Side-chain changes in a minibinder designed against an Acidobacteriota histidine kinase

The target was a histidine kinase from Acidobacteriota, and the sequence used may represent a single domain. The site comprised a helix near its N terminus, the face of a neighbouring β-sheet and the surrounding loops. All structures and binding effects described here were computed, and none is an experimental finding.

Target sequence: MSKPPADLPQFAPQYLAAIVQNADDAIVSKDLDSIVTSWNPAAARIFGYAADEMIGQSILRIVPLELAGEENEIVSRIRRGERIDHFETKRRRKDGTVIDVSLTISPIRDGGGTIIGASKIARDITEKKILERRTRRRSRKRVRREGRPKWFAA

Starting binder, with 71 residues and three helices: MLSFEFLDELKRYAFKNIKKVEDVKEVFEKLLPYVLKIMEEEGVSEEEKKERLKMFAAGYMAAEAYFKRRE

Predicted complex (target, then binder):
Amino acid sequence: MSKPPADLPQFAPQYLAAIVQNADDAIVSKDLDSIVTSWNPAAARIFGYAADEMIGQSILRIVPLELAGEENEIVSRIRRGERIDHFETKRRRKDGTVIDVSLTISPIRDGGGTIIGASKIARDITEKKILERRTRRRSRKRVRREGRPKWFAA
Amino acid sequence: MLSFEFLDELKRYAFKNIKKVEDVKEVFEKLLPYVLKIMEEEGVSEEEKKERLKMFAAGYMAAEAYFKRRE
């Protein structure tokens, strides 16, 4: 009667956990040595590694060999307090498949403001890139078929 | 931009009020109404709202991992 309402739908105790568990995007955290500290279910689906296979391991396991230097650049920017917003790149799944991802990466700060790691959200954009590649191929063929001047390097 | 700075302030406040991993969920969920209120006041799109909530939830997940590793 005078007890405050439980009001669980608006302030449910597990709301944030549900967001993490049910997200379509990979939600990952790592320290400044790029060692994975958390790995949500979407990360497991997208990258093919279970959480217990990645937590405590280097994030480099999902980075294509030719992009190995990218992680160092990302860490350098995070150490400076910079955010990375919707950066499109490639990652490698456990089965060897290379996928296209959009990365949003933010510093993790402790209570004193010291940067202690990074939080990463990765969206699989492979389907988007496949459609864009098809459109580019059709446009490229059309230009060539329309009698492009021979001074074009084709 | 403003949303990133505000989220950073909330996450720092959360870290100051957490002593052990058992506190993480309660502290972050106590802050959630403020996140929702600010987004409503800023009139952010539904898509941007989803993005900001994921970023806040990612902060919760990272804090949980951090305090779990420390005991």
């Amino acid at each position: 009667m005078s007890k405050p309402p439980a009001d669980l739908p608006q302030f449910a105790p597990q709301y944030l956990a549900a967001i993490v568990q049910n997200a379509d995007d990979a939600i990952v955290s790592k320290d400044l040595d790029s060692i994975v500290t958390s790995w949500n279910p979407a990360a497991a689906r997208i990258f093919g590694y279970a959480a217990d296979e990645m937590i405590g391991q280097s994030i480099l396991r999902i980075v294509p060999l030719e992009l190995a230097g990218e992680e160092n650049e990302i860490v350098s920017r995070i150490r400076r307090g910079e955010r990375i917003d919707h950066f499109e790149t490639k990652r490698r799944r456990k089965d060897g498949t290379v996928i296209d991802v959009s990365l949003t990466i933010s510093p993790i700060r402790d209570g004193g403001g010291t940067i202690i790691g990074a939080s990463k959200i990765a969206r699989d954009i492979t389907e988007k890139k496949i459609l864009e590649r098809r459109t580019r191929r059709r446009s490229r063929k059309r230009v060539r078929r329309e009698g492009r001047p021979k001074w074009f390097a084709a | 931009m403003l949303s990133f700075e505000f989220l950073d302030e909330l996450k720092r406040y959360a870290f100051k009020n957490i002593k052990k991993v058992e506190d993480v969920k309660e502290v972050f969920e106590k802050l959630l109404p403020y996140v929702l209120k600010i987004m409503e006041e800023e009139g952010v799109s539904e898509e941007e709202k989803k993005e900001r909530l994921k970023m806040f939830a990612a902060g919760y997940m990272a804090a949980e991992a951090y305090f779990k590793r420390r005991e």

Each step was made on, and compared with, the best design so far, called the reference.

With F4Q+K16L+F28V+A62S, the binder was predicted to hold the target far less firmly. Its Phe4, Lys16, Phe28 and Ala62 had rested against the target's Arg83, Gly111, Leu16 and Ile108, respectively. Removing two aromatic rings and placing a hydroxyl beside an isoleucine may have eroded the nonpolar fit, but no reliable pose emerged to show how.

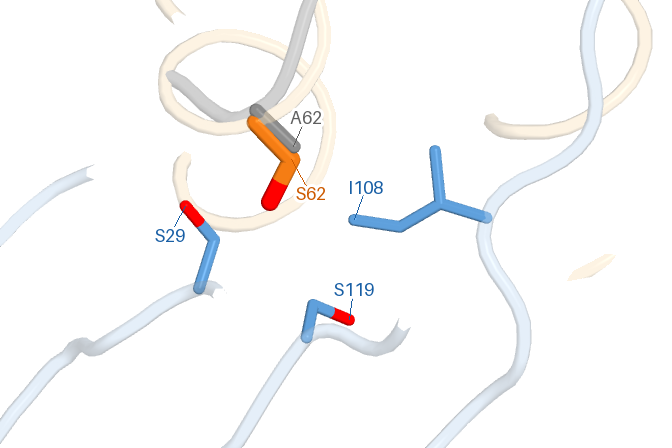
A62S near target Ser29, Ile108 and Ser119, with the old side chain gray, the new one orange and target residues blue. Here and below, any dashes link polar atoms that lie close in one sampled model; a bond that most other predictions lack is treated as absent in the text.

E29I+L32F+P33V+K54W was expected to weaken binding. The binder's Glu29 had hydrogen-bonded to the backbone of target Gln14 and Tyr15, and its Lys54 had formed a salt bridge with target Asp25. Both replacements packed nearby but lacked those bonds. Binder Phe32 additionally reached target Ile19, while Val33 gave up the proline's contact with target Phe11. The added packing apparently did not make up for these losses.

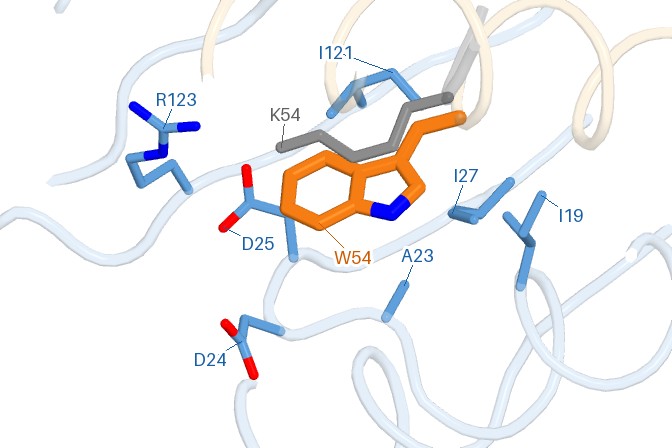
K54W among target Ile19, Asp24, Asp25, Ile27, Ile121 and Arg123.

When L53W+M61S was introduced, modelled binding fell sharply. The binder's Leu53 had only grazed target Tyr15 and Ile19, whereas its Met61 had lain across Val20, Ile27 and Ser38 to Asn40. Serine is too short to fill that space, and tryptophan may have crowded the helix, although the variant could not be placed with confidence.

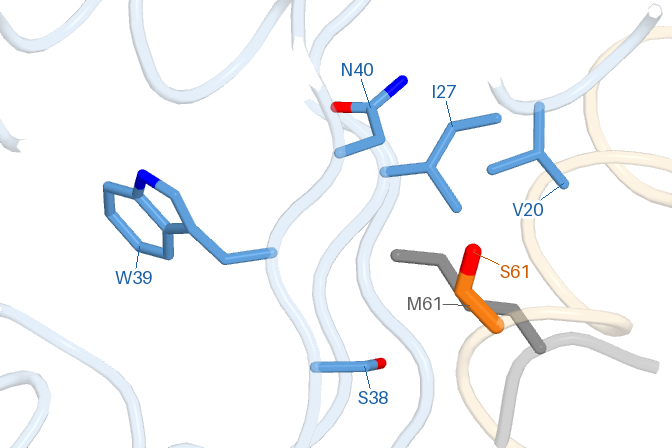
M61S laid onto the earlier pose, beside target Val20, Ile27, Ser38, Trp39 and Asn40.

With F28M+A57V, the computed hold on the target was much weaker, and no dependable pose was found. The binder's Phe28 and Ala57 had met Leu16 and Ile19 of the target helix. Both replacements were still nonpolar, suggesting that shape mattered here as well as hydrophobicity.

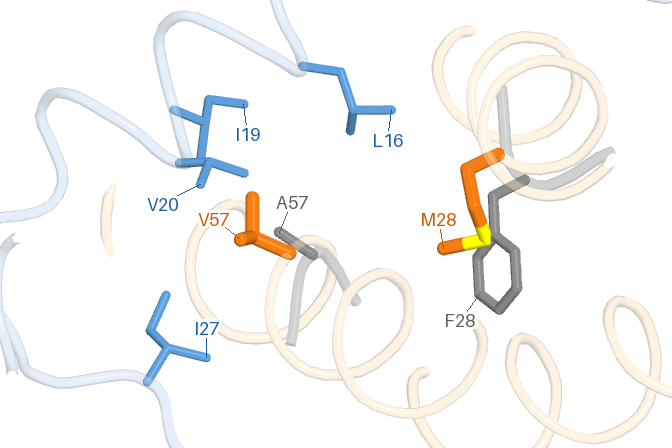
A57V and F28M near target Leu16, Ile19, Val20 and Ile27.

F4I+K16Y+E29D+F56I was predicted to weaken binding. The binder's Ile4 and Ile56 kept the contacts with target Arg83 and Leu16, while its Tyr16 only brushed Gly111. Binder Asp29, one methylene shorter than glutamate, no longer bonded to the backbone of target Gln14 and Tyr15. That shortfall was a plausible contributor, though it was not tested alone.

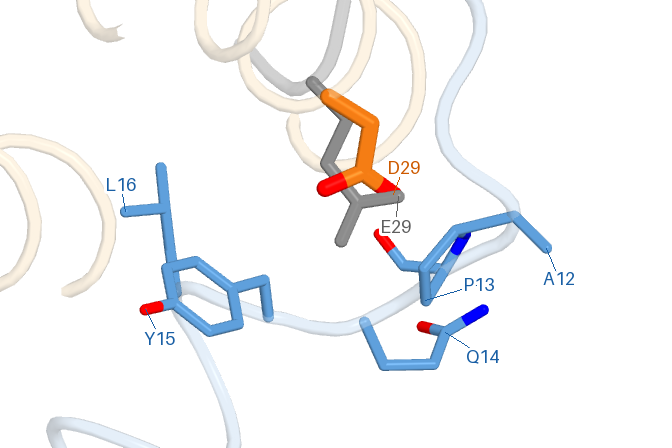
E29D beside the target segment from Ala12 to Leu16.

Introducing D8Y+E51Q also lowered modelled binding. The binder's Tyr8 gained a contact with target Arg109, but neutralizing its Glu51 removed a salt bridge to target Arg123, along with a close approach to the like-charged Asp25. The unchanged binder Glu29 also lost its backbone hydrogen bonds, so the cost may have been partly indirect.

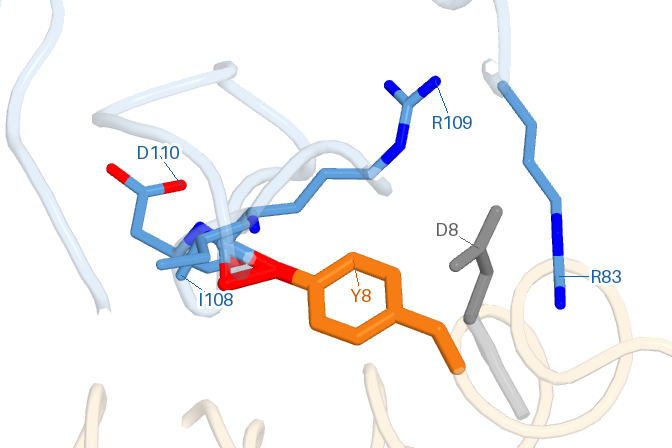
D8Y near target Arg83, Ile108, Arg109 and Asp110.

With F15E+K16I, the binder was predicted to grip the target far less firmly. Its Phe15 had packed against target Asp110 and Ile116, whereas Glu15 lay by Arg109 and Gly111, and binder Ile16 scarcely reached Gly111. The pose shifted, and the binder's Phe4 contact and Glu29 hydrogen bonds were lost. The ring may have helped fix the binder's position against this loop.

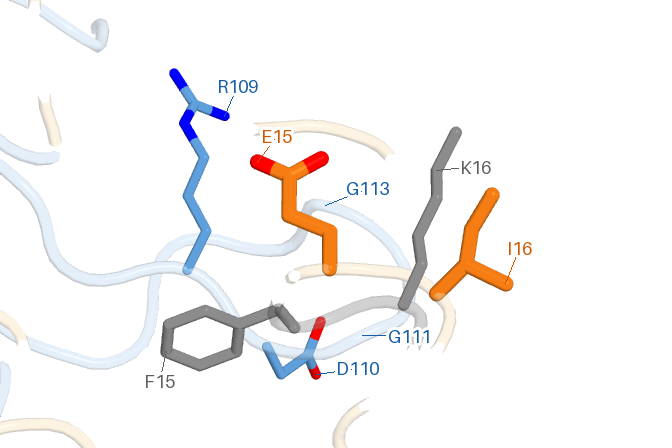
F15E and K16I near target Arg109, Asp110, Gly111 and Gly113, with the old binder laid onto the new pose.

F4W+M55D was expected to strengthen binding and became the reference. The binder's Trp4 lay against target Arg83, as phenylalanine had. Its Asp55 exchanged methionine's packing on target Ile121 for a salt bridge with Arg83 and a hydrogen bond to Ser106, and its Met61 traded Trp39 and Asn40 for Val28. A broad ring and a carboxylate both suit arginine, and either could have contributed.

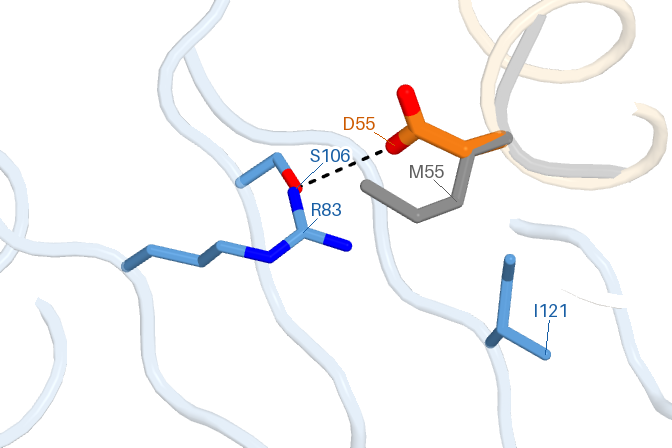
M55D with target Arg83, Ser106 and Ile121.

When F15L+K16L was introduced, computed binding weakened greatly. The binder's Leu16 preserved the contact with target Gly111. Its Phe15, however, had been resting on target Ile108 and Asp110, and Leu15 merely skimmed the loop. A smaller nonpolar side chain seemed unable to replace the ring, although the second change could not be discounted.

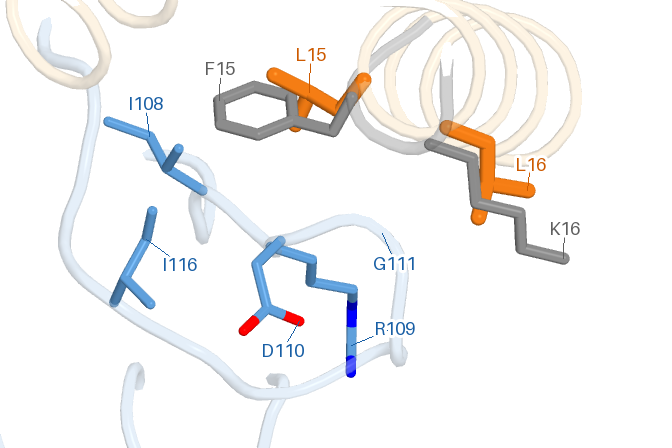
F15L and K16L near target Ile108, Arg109, Asp110, Gly111 and Ile116.

With K25E, the binder was predicted to hold the target more firmly, and the change was carried forward. Its Lys25 had simply leaned on target Gln14. Glutamate kept that contact and added a hydrogen bond to the Gln14 backbone. The gain probably reflected a second carboxylate, alongside binder Glu29, accepting bonds from the amides exposed at the start of the target helix.

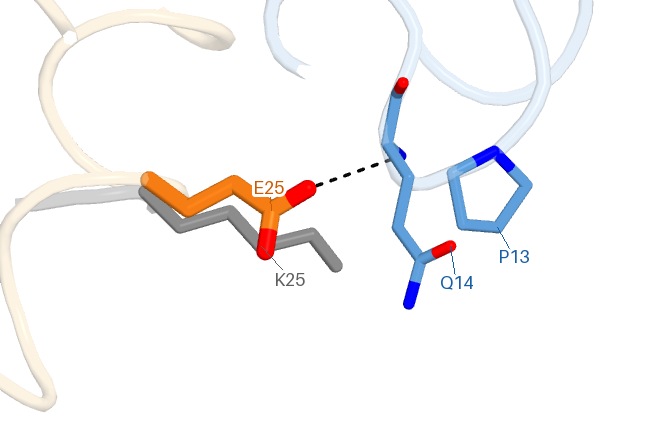
K25E beside target Pro13 and Gln14.

R12Q+V35I was expected to leave binding essentially unchanged and was not kept. The binder's Arg12 had touched target Arg109 and Gly113, while Gln12 touched Gly111 and Gly113, suggesting that this loop contact needed no positive charge. Binder position 35 had no lasting contact with either side chain.

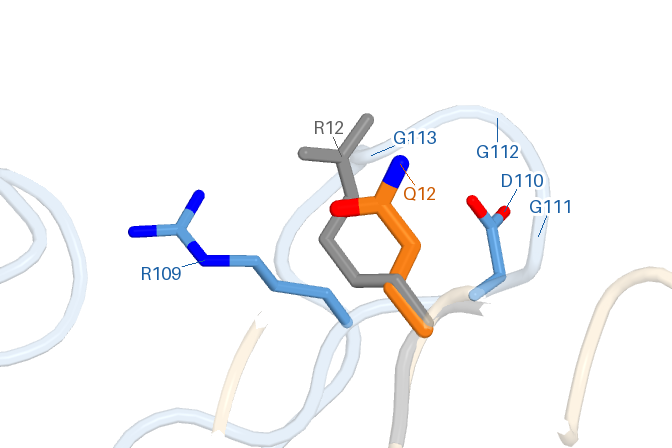
R12Q beside the target loop from Arg109 to Gly113.

Introducing K54E weakened modelled binding. The binder's Lys54 had paired with target Asp25 and laid its aliphatic stem over Ile27 and Ile121, despite the nearby positive charge of Arg123. Glutamate lost that packing and placed a like charge beside Asp25, which probably explained the decline. The pose shifted, drawing the binder's Trp4 off target Arg83 and its Phe15 off Ile108, although its Lys50 found a salt bridge with Asp24.

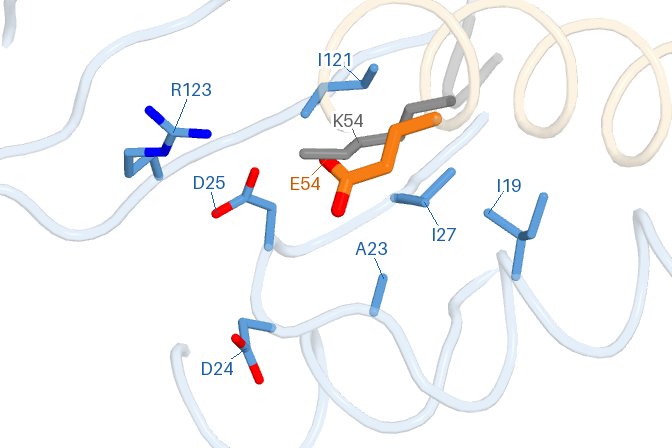
K54E among target Asp24, Asp25, Ile27, Ile121 and Arg123.

With F15K, the predicted hold was far weaker. The binder's Lys15 lay against target Gly111 and Gly112 instead of Ile108 and Asp110. The pose moved, and binder Asp55 lost its hydrogen bond to target Ser106. This single change isolated the importance of Phe15, whose flat nonpolar surface a flexible, charged chain presumably could not reproduce.

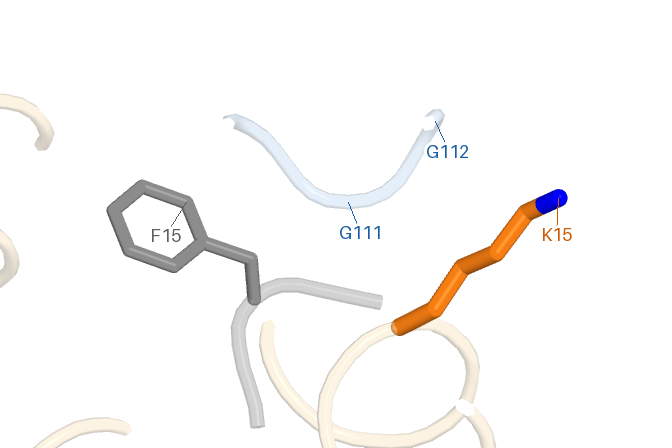
F15K near target Gly111 and Gly112, with the old binder laid onto the new pose.

I38L was predicted to leave binding about the same and was not retained. Neither side chain made steady contact with the target, and new packing between binder Glu29 and target Tyr15 brought no evident benefit.

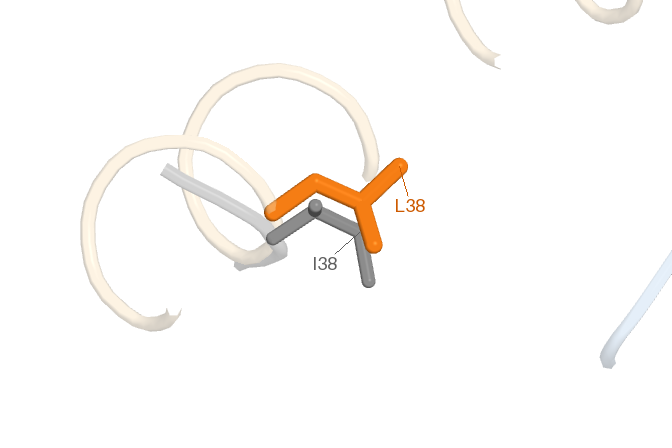
I38L, with no target residue close enough to be drawn.

When R12Q+E22G+L36R+K50E was introduced, computed binding improved, and this design became the reference. The binder's Arg36 hydrogen-bonded to target Tyr15, where leucine had made no steady contact. Its Gln12 touched target Gly111 as well as Arg109 and Gly113, while binder positions 22 and 50 remained out of contact. Since R12Q had been neutral when paired with V35I, the new bond was a plausible source of the gain, but no variant isolated it.

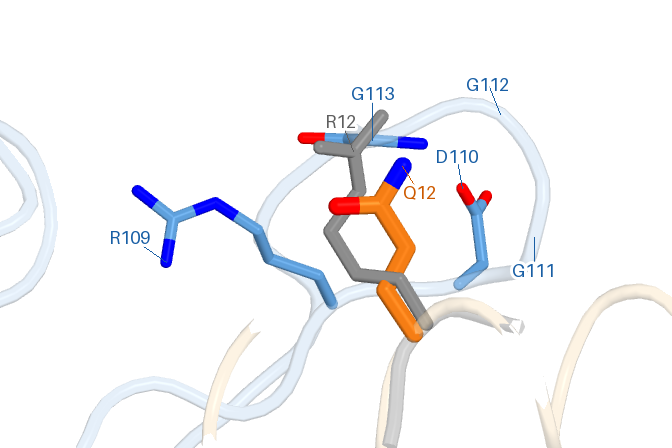
R12Q against target Arg109, Asp110, Gly111, Gly112 and Gly113.

With F28D+E29M, the binder was modelled as holding the target far less firmly. Its Phe28 and Glu29 had both covered target Leu16. In a shifted pose, Asp28 met target Pro13 and Met29 met Pro4, and the backbone hydrogen bonds from binder positions 25 and 29 disappeared. The pair probably put charge where nonpolar surface was needed while removing it where it had been useful.

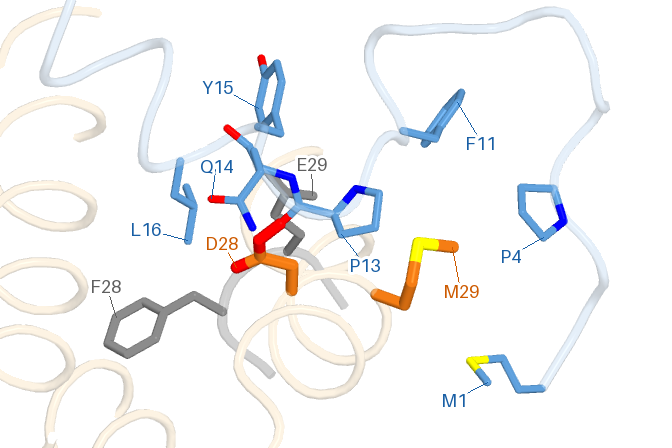
E29M and F28D near target Pro4, Pro13, Gln14, Tyr15 and Leu16, with the old binder laid onto the new pose.

Q12L+F15M+A58E+Y60Q was expected to weaken binding greatly. The binder's Gln12 and Phe15 had engaged the target between Ile108 and Gly113, its Tyr60 had covered Leu16 and Ala17, and its Ala58 had sat lightly by Ile27, Ser119 and Ile121. The binder adopted a different pose in which none of the replacements kept a steady contact. Losing two rings and putting a charge near isoleucines could each have contributed.

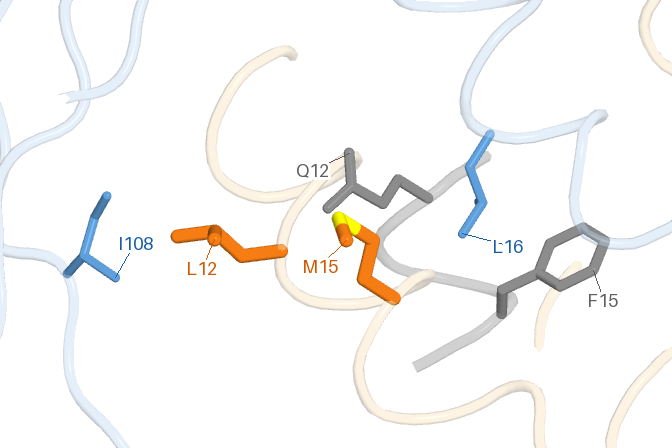
F15M and Q12L with target Leu16 and Ile108, the old binder laid onto the new pose.

When K54E was introduced into the updated reference, predicted binding dropped steeply and no reliable pose remained. The change again removed the lysine that had paired with target Asp25 and covered Ile27 and Ile121. The penalty may have been larger because binder Lys50, which had earlier reached target Asp24, was now a glutamate.

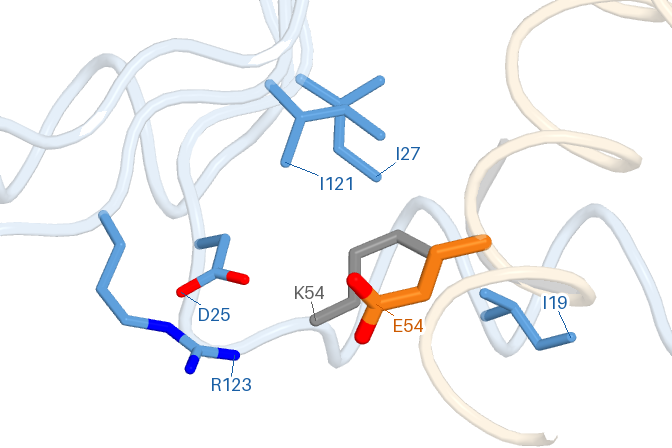
K54E laid onto the earlier pose, near target Ile19, Asp25, Ile27, Ile121 and Arg123.

With R36Y+A65P, the computed hold was far weaker, and the binder could not be positioned confidently. Its Arg36 had bonded to target Tyr15, and its Ala65 had rested on Thr37. Proline lacks an amide hydrogen and may have distorted the binder's third helix, though that effect could not be separated from the loss of arginine.

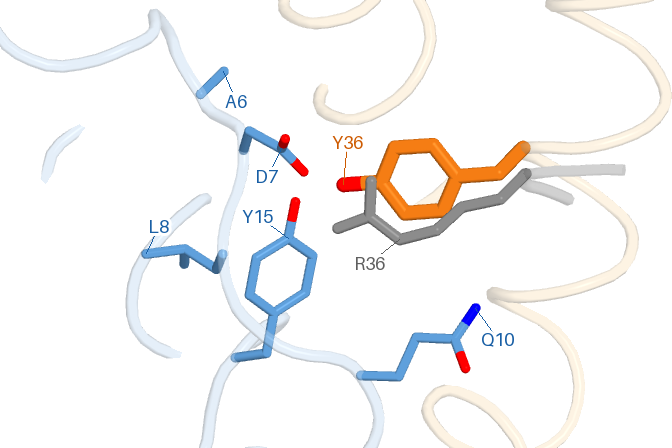
R36Y laid onto the earlier pose, near target Ala6, Asp7, Leu8, Gln10 and Tyr15.

The best design overall carried F4W+R12Q+E22G+K25E+L36R+K50E+M55D. It was predicted to bind far better than the starting binder, with a confidently modelled interface.

Final binder sequence: MLSWEFLDELKQYAFKNIKKVGDVEEVFEKLLPYVRKIMEEEGVSEEEKEERLKDFAAGYMAAEAYFKRRE

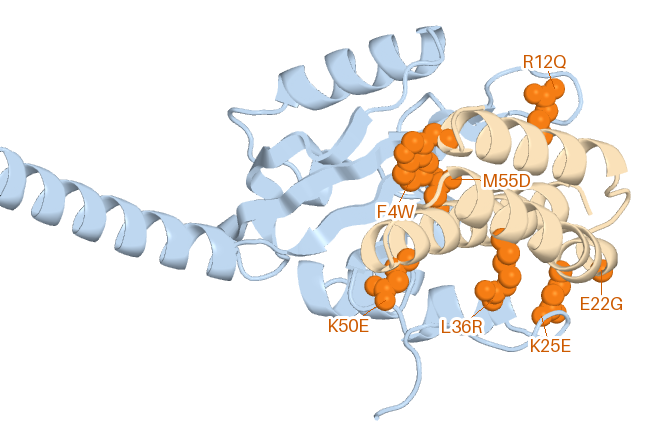
The whole final complex, with the target pale blue, the binder pale orange and side chains that differ from the start as orange spheres.

Overall, the predictions favored a close-fitting nonpolar core. The binder's Phe28, Leu32, Phe56 and Tyr60 surrounded target Leu16, its Met61 spanned Val20 and Ile27, and its alanines 57, 62 and 65 met Ile19, Ile108 and Thr37. Most of this support came from combined changes. Single changes more directly supported phenylalanine at binder position 15, against target Ile108 and Asp110, and lysine at 54, facing Asp25.

Around that core, the predictions favored polar side chains with specific partners: binder Glu25 and Glu29 at the backbone of target Gln14 and Tyr15, Arg36 at Tyr15, and Asp55 at Ser106. In the final model, binder Glu51 bonded to target His86 and Trp4 lay on Arg83, though the Asp55 salt bridge was no longer evident. Binder positions 12, 35 and 38 tolerated the glutamine, isoleucine and leucine tried there. The predictions argued against replacing the rings at binder positions 15 and 28, shortening or removing the carboxylate at 29, facing target Asp25 with an acid, and putting proline in the third helix.